# Nanobody designs against an antibiotic biosynthesis monooxygenase

Target, an antibiotic biosynthesis monooxygenase from Gammaproteobacteria: MQILEGLEAPYYAVIFSARASADQTDYETTIGRMLELVADMPGFLGVESAHDESGEVVVSYWRDEDAILGWKRHVEHRAAQQRGRAQWYDAYAVRVARVERSYTFFAASG

Starting binder, a 121-residue nanobody (VHH): EVQLVESGGGTVQPGGSLRLSCEVSGTSFIILKMGWDRQAPGKQRELVATINFFGNIKYADSVKGRFAISRDKDKNTVYLEMNNLKPEDTAVYYCDVKFYSRDTDKAERSWGQGTQVTVSS

The two are predicted to dock like this:
């Protein structure tokens, strides 16, 4: 998993945890579009994710709550979320948190 | 459209090492996943290693602990460090890339031309 670097607190994390359904048709196309769109959103700081066949955790990082709201209101993102509810996920949770402090660690490598 | 440029194959003795690379070039795409498949003569193509957009890695059981996949996101390049090579690793190794194309608005998949790896004494 790629670890994001250089984020200076405070900032916000949007934590999406989801259990996958049996139907993942067009999921990769939609995720590709969402990655393209989110990269240009005002206040977007980055994204980290892990997933397997049972589900995923996606954490997106934002400068402030207005930036989160802008992404939430984006018409294509809303359509992708509605499709996920109908098709890709049996359950999910969204948690919004303010990050007060953070640090990173990288083991020495060649 | 994307183009894949593979390099790094060759012949080595058992226990030897090789490093494969695959550079993806083109316009209007986002790489979703990249890695290698391999195919030995008379066998089916099999997945060797992958790394996705988020840096999540998967290995075939037969190469775990011996092979290491990595990438350079700035160069759209993926690397496979192959260590402690065995005769059964002899195969053609194909760069295998999934990407989102802005031109087609679809996830697409592309394979390289293949790179021969031969492990023999």
């Amino acid at each position: 998993m790629q670890i994001l670097e250089g984020l200076e607190a405070p900032y916000y994390a949007v934590i999406f945890s989801a259990r996958a359904s049996a139907d993942q048709t067009d999921y990769e196309t939609t995720i590709g579009r969402m990655l393209e769109l989110v990269a240009d959103m005002p206040g977007f700081l980055g994204v980290e994710s892990a997933h397997d066949e049972s589900g995923e955790v996606v954490v997106s990082y934002w400068r402030d709550e207005d930036a989160i709201l802008g992404w939430k209101r984006h018409v294509e993102h809303r359509a992708a979320q509605q499709r996920g509810r109908a098709q890709w996920y049996d359950a999910y949770a969204v948690r919004v948190a303010r990050v007060e402090r953070s640090y990173t660690f990288f083991a020495a490598s060649g | 459209e994307v183009q894949l440029v593979e390099s790094g194959g060759g012949t080595v003795q058992p226990g030897g090492s090789l490093r494969l690379s695959c550079e993806v070039s083109g316009t209007s795409f986002i790489i979703l996943k990249m890695g290698w498949d391999r195919q030995a003569p008379g066998k089916q193509r099999e997945l060797v290693a992958t790394i996705n957009f988020f840096g999540n890695i998967k290995y075939a059981d037969s190469v775990k602990g011996r092979f290491a996949i990595s990438r350079d996101k700035d160069k759209n390049t993926v690397y496979l460090e192959m260590n402690n090579l065995k005769p059964e690793d002899t195969a053609v190794y194909y760069c295998d890339v999934k990407f989102y194309s802005r031109d087609t608005d679809k996830a697409e998949r592309s394979w390289g031309q293949g790179t021969q790896v031969t492990v023999s004494s």

The site on the target spanned a helical face (Glu28, Thr29, Gly32, Arg33, Leu35 and Glu36), a strand from Val47 to His51, and the N-terminal Met1 and Gln2. Residues were numbered sequentially along each chain, without an antibody numbering scheme. All structures and changes in binding were computed, and none was checked by measurement.

## 1. N56I and A107R

Given N56I in CDR2 and A107R in CDR3, the design was expected to fall far short of the running best, then the starting nanobody. The binder's Asn56 had hydrogen-bonded to the backbone of target Ser49, while Ala107 lay against target Glu28 and Thr29, its backbone bonding to the latter. No reliable pose emerged. Isoleucine lacks a polar side chain and arginine needs room, so either could have been responsible.

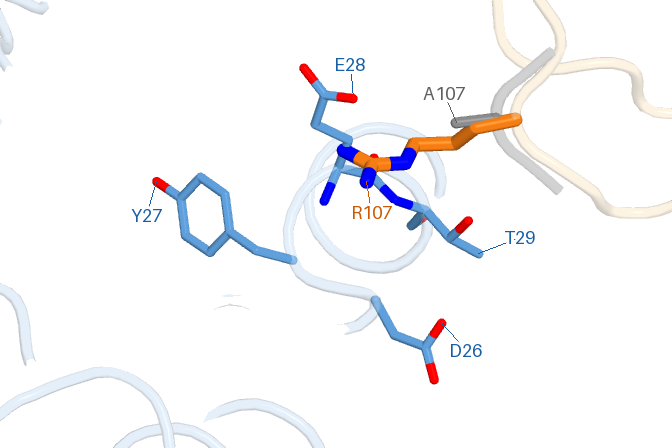
A107R overlaid on the earlier pose near target Glu28 and Thr29, with the old side chain gray, the new one orange and target residues blue. Each close-up shows one of several predicted models, with close polar atoms joined by dashes; some don't hold up in repeat predictions, and the text doesn't count them.

## 2. G55V and A107I

For G55V in CDR2 with A107I, the predicted verdict was much worse. The binder's Gly55 had formed a backbone-to-backbone hydrogen bond with target Met1. Both edits put branched side chains where small residues had approached the target closely. Crowding or backbone strain was plausible, but the model could not place the binder with confidence.

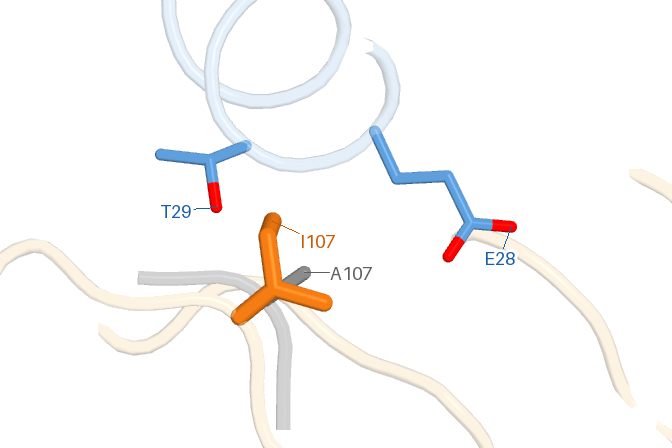
A107I overlaid on the earlier pose, beside target Glu28 and Thr29.

## 3. R102D

With R102D in CDR3, the binder was predicted to bind far less avidly. Its Arg102 had rested against target Glu36 and formed a salt bridge with it. Aspartate instead brought a negative charge near that carboxylate, and repulsion was the likely cost. A new hydrogen bond from framework Lys73 to target Gln2 did not compensate.

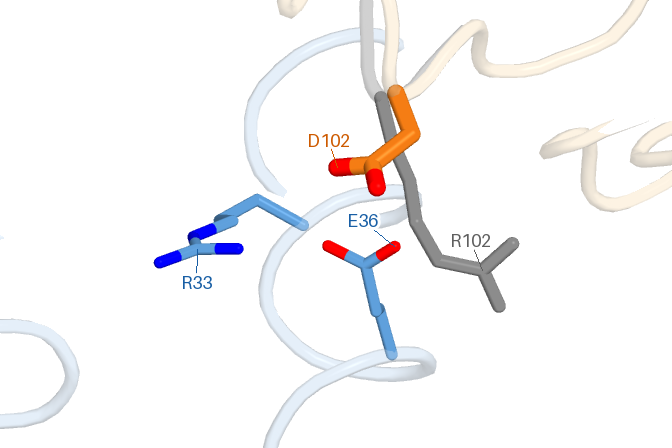
R102D with target Arg33 and Glu36.

## 4. N56R and K106D

According to the prediction, N56R with K106D in CDR3 made the binder much worse at holding the target. The binder's Lys106 had only grazed target Thr29, whereas Asn56 had supplied the bond to Ser49. With no dependable pose, the effect of a long arginine beside the strand could not be separated from that of the charge reversal.

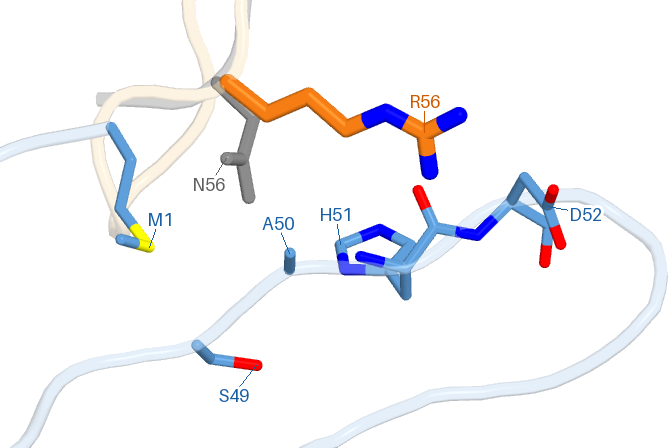
N56R overlaid on the earlier pose, near target Met1 and Ser49 through Asp52.

## 5. F54Y and Y100W

Given F54Y in CDR2 and Y100W in CDR3, the design was expected to trail the running best badly. The binder's Phe54 had nestled against target Leu35, Val47 and Ser49, with a backbone bond to Gln2, and Tyr100 had covered target Gly32 and Arg33. Both aromatic side chains grew, perhaps beyond the available space, and the pose became uncertain.

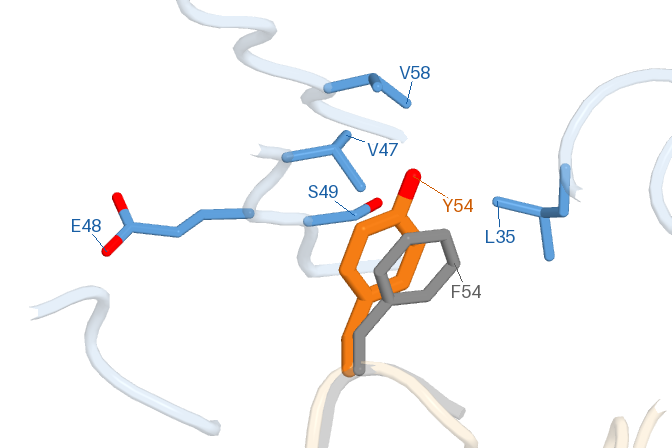
F54Y overlaid on the earlier pose, among target Leu35, Val47, Ser49 and Val58.

## 6. F53S and G55K

The forecast for F53S and G55K, both in CDR2, was much weaker binding. Serine removed the ring with which the binder's Phe53 had contacted target Leu35, and lysine replaced the flexible glycine next to target Met1. Either could have unsettled the loop, and no convincing complex was obtained.

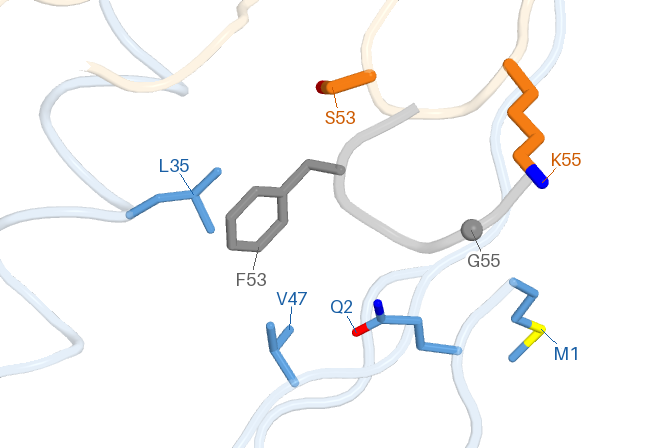
F53S and G55K with target Met1, Gln2, Leu35 and Val47.

## 7. N52D

With N52D in CDR2, the binder was predicted to bind more avidly. Its residue 52 only brushed target His51 both before and after, so the contacts did not explain the gain. A carboxylate might have favored the nearby histidine or steadied the loop. N52D was carried forward in the new running best.

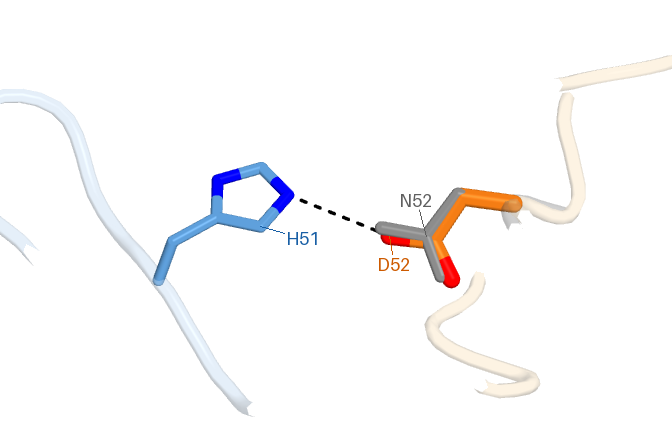
N52D beside target His51.

## 8. Y100K and K106Y

According to the prediction, Y100K with K106Y weakened the binder's hold. The nanobody adopted a different pose. Where Tyr100 had lain on target Gly32 and Arg33, Lys100 leaned on target Phe44 and hydrogen-bonded to its backbone, while position 106 moved from the edge of target Thr29 to that of Ala39 and Asp40. The tyrosine at 100 may have helped locate the binder on the helix, though it was not changed alone.

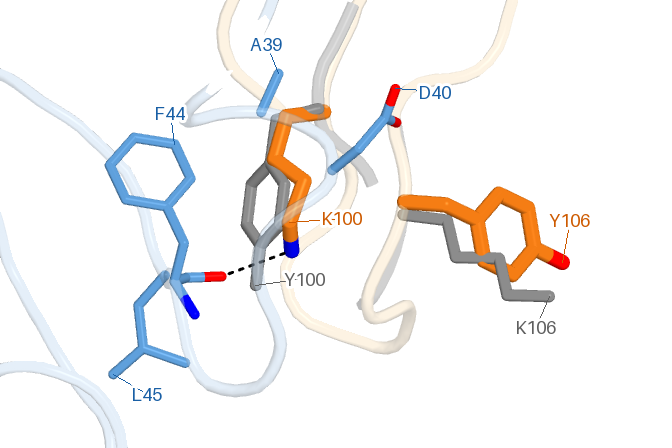
Y100K and K106Y near target Ala39, Asp40, Phe44 and Leu45, with the old binder overlaid on the new pose.

## 9. F54Y

Given F54Y alone, the design was expected to fall well below the running best. The binder's Tyr54 kept the backbone bond to target Gln2 and the packing against Val47 and Ser49, but lost Leu35. The added hydroxyl probably suited this largely nonpolar patch poorly. This edit might therefore have been enough to account for design 5.

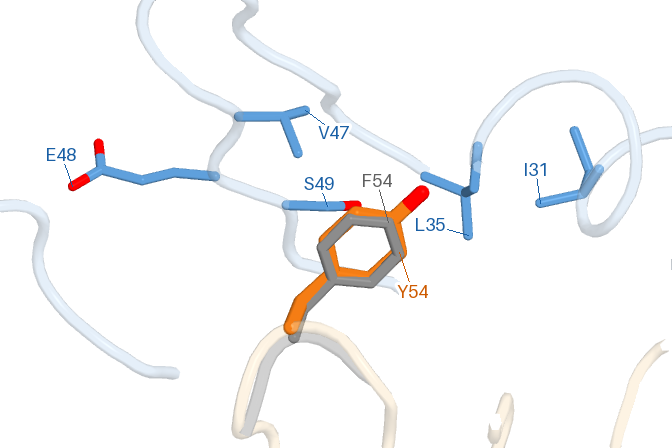
F54Y with target Ile31, Leu35, Val47, Glu48 and Ser49.

## 10. K98L

In a word, the prediction for K98L in CDR3 was neutral. The binder's Lys98 had both packed against target Glu28 and formed a salt bridge with it. Leucine kept only the packing, while the binder's Leu32 gained contact with target Gly32. The added nonpolar contact may have offset the lost ion pair. The running best was unchanged.

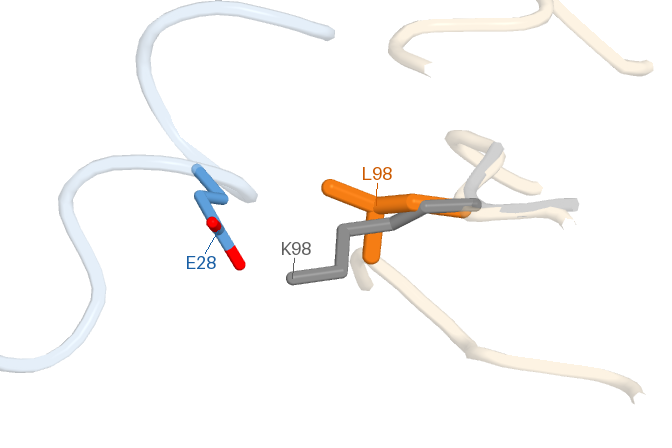
K98L beside target Glu28.

## 11. D52Q and F53I

With D52Q and F53I, the binder was predicted to bind far less avidly, and its position could not be resolved. Glutamine removed the charge near target His51, and isoleucine replaced the flat ring against target Leu35 with a branched side chain. Hydrophobicity alone may not have sufficed at binder position 53, but the paired edit left that open.

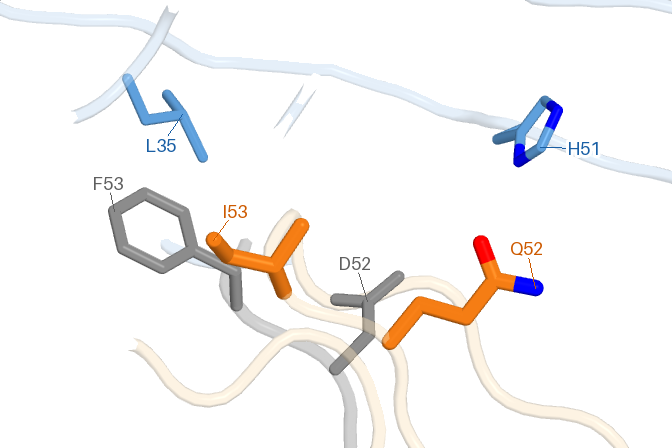
D52Q and F53I with target Leu35 and His51.

## 12. R102H and D105Y

According to the prediction, R102H with D105Y, both in CDR3, greatly weakened the binder's hold. Histidine is shorter than arginine and mostly uncharged, so it was probably a poorer partner for target Glu36. Tyrosine added bulk where the binder's Asp105 had just skimmed target Thr29 and Arg33. No trustworthy pose was available to tell these effects apart.

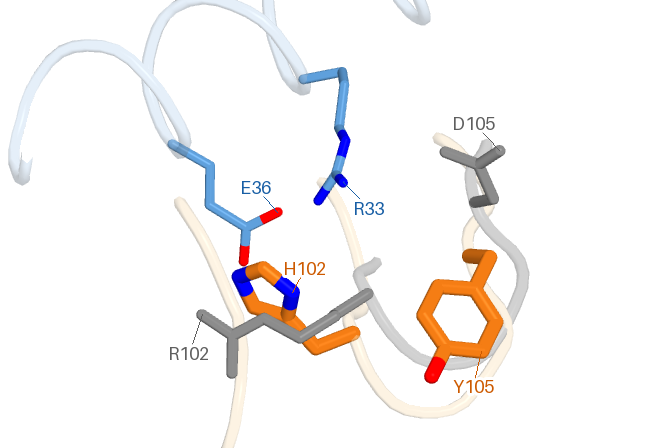
R102H and D105Y overlaid on the earlier pose, near target Arg33 and Glu36.

## 13. K98L and R102K

Given K98L and R102K, the design was expected to surpass the running best. The binder's Leu98 and Lys102 still packed against target Glu28 and Glu36 respectively, although both salt bridges were gone. Its Leu32 gained target Gly32, and its Tyr100 gained target Thr29.

Since K98L alone had been neutral, the improvement pointed to R102K or the combination. Lysine kept a positive charge near Glu36 and perhaps let CDR3 settle more closely on the helix. Both edits were carried forward.

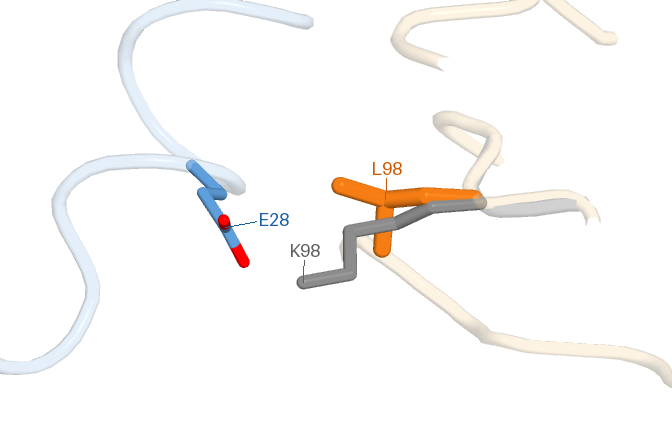
K98L with target Glu28.

## 14. G55Y and N56S

For G55Y with N56S, the predicted verdict was much worse. The binder's Tyr55 kept the backbone bond to target Met1 and added packing against Met1 and Gln2. However, Ser56 lost the asparagine's bond to target Ser49 and its contact with Met1, and merely grazed His51. Framework Arg71 also lost its hydrogen bond to target Gln2. Extra surface at the terminus apparently could not replace these polar contacts.

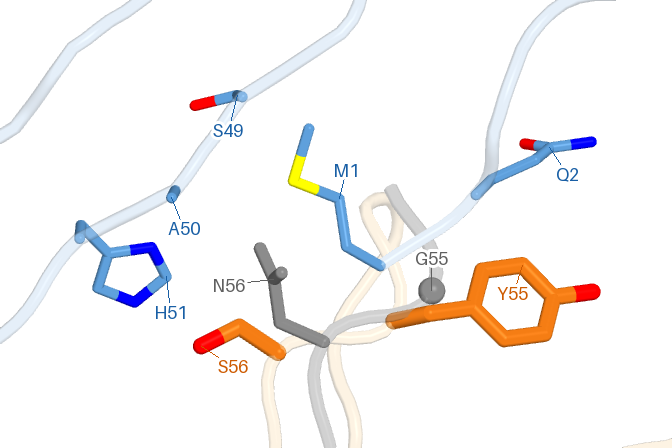
G55Y and N56S with target Met1, Gln2, Ser49, Ala50 and His51.

## 15. K33R

With K33R in CDR1, the binder was predicted to bind about as before. Its Lys33 had made no consistent contact, whereas arginine reached target Glu28 and formed a salt bridge. The cost of stripping water from both charges may have cancelled the benefit. The running best stayed the same.

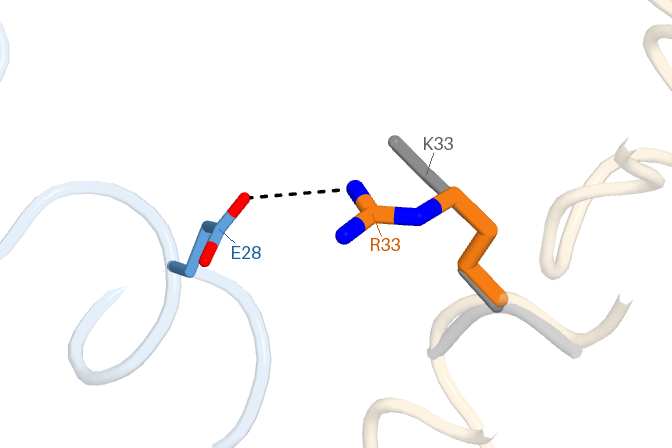
K33R beside target Glu28.

## 16. F54Q and L98K

According to the prediction, F54Q with L98K made the binder far worse at holding the target, with no credible pose. Lysine at binder position 98, beside target Glu28, had been tolerated in earlier designs. Suspicion therefore fell mainly on glutamine, which put a polar amide where Phe54 had covered target Leu35 and Val47.

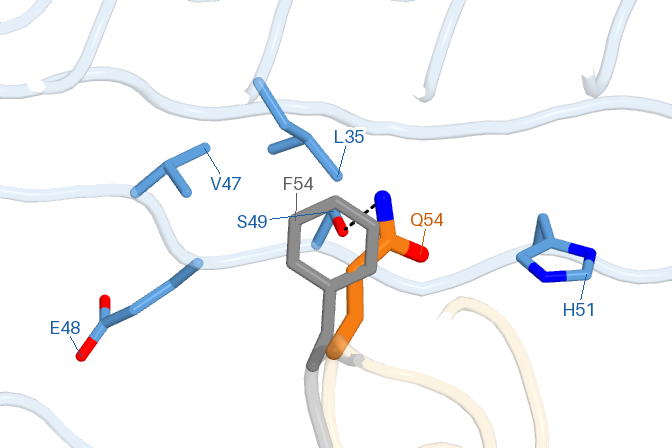
F54Q with target Leu35, Val47, Glu48, Ser49 and His51.

## 17. K33R and D105R

Given K33R and D105R, the design was expected to outperform the running best. The binder's Arg33 again formed a salt bridge with target Glu28. Its Arg105 packed against the target's own Arg33 despite their like charges, where Asp105 had only brushed Thr29. The binder's Tyr100 traded target Thr29 for packing and a hydrogen bond with Glu36, its Ile30 gained Leu35, and its Asn56 lost contact with Met1.

Because K33R alone had been neutral, D105R or the pairing probably drove the gain. Arginines can stack despite repulsion, and the extra positive charge may have suited the helix's glutamates. Both edits were carried forward.

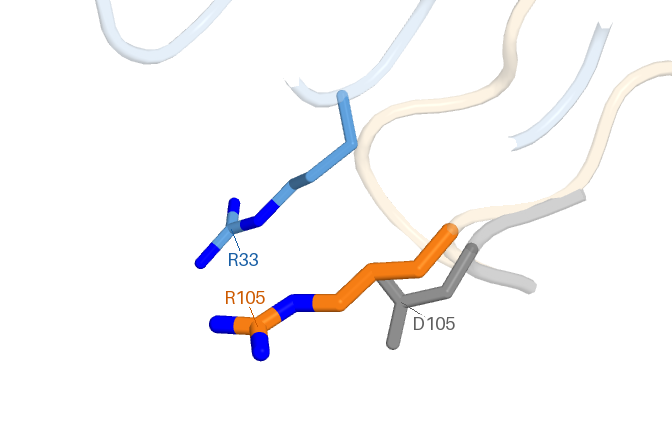
D105R beside target Arg33.

## 18. L32K

The forecast for L32K in CDR1 was much weaker binding. The binder's Leu32 had sat against target Glu28 and Gly32, where glycine's lack of a side chain lets a nonpolar group approach the helix closely. Lysine might have paired with Glu28, but no stable placement was found. Burying its charge was the likely penalty.

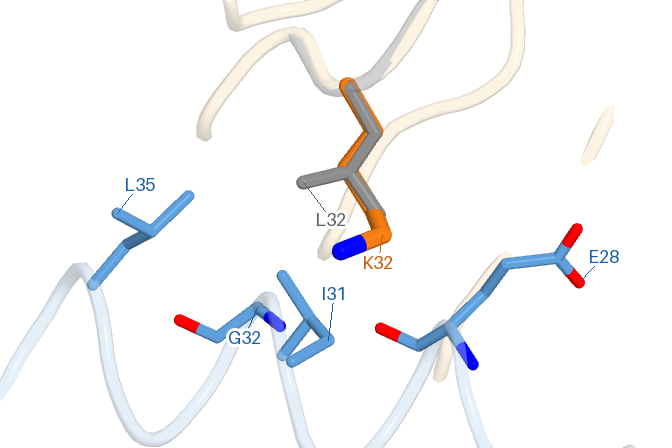
L32K overlaid on the earlier pose, among target Glu28, Ile31, Gly32 and Leu35.

## What the target wanted from a binder

Design 17 was the best overall, carrying K33R, N52D, K98L, R102K and D105R. It was predicted to bind far better than the starting nanobody, with a confidently modelled interface.

Final sequence: EVQLVESGGGTVQPGGSLRLSCEVSGTSFIILRMGWDRQAPGKQRELVATIDFFGNIKYADSVKGRFAISRDKDKNTVYLEMNNLKPEDTAVYYCDVLFYSKDTRKAERSWGQGTQVTVSS

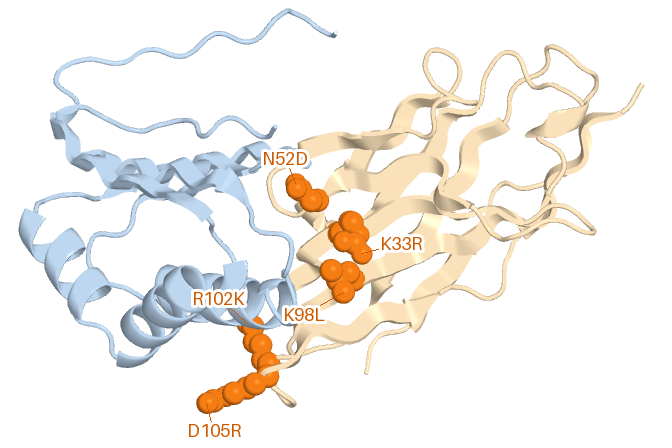
The whole final complex, with the target pale blue, the binder pale orange and side chains that differ from the start as orange spheres.

The predictions favored a nonpolar center, with the binder's Phe54 on target Leu35 and Val47, its Phe53 and Ile30 on Leu35, and its Leu32 on Gly32. They disfavored even an added hydroxyl at position 54, and a charge at 32. In CDR2 they also favored Asp52, along with Gly55 and Asn56 for hydrogen bonds to the target backbone. The binder's Ala107 and Tyr100 fitted closely against the helix. Replacements at 53, 55, 56, 100 and 107 all fared poorly, although they were tried only in pairs.

Along the helix, the predictions favored binder Leu98 with Lys102, and Arg33 with Arg105, and strongly disfavored aspartate at 102, facing target Glu36. Salt bridges alone were a poor guide, since gaining or losing one at target Glu28 made little predicted difference. The favored designs kept a positive charge near Glu36, extended their packing on the helix and preserved the CDR2 hydrogen bonds.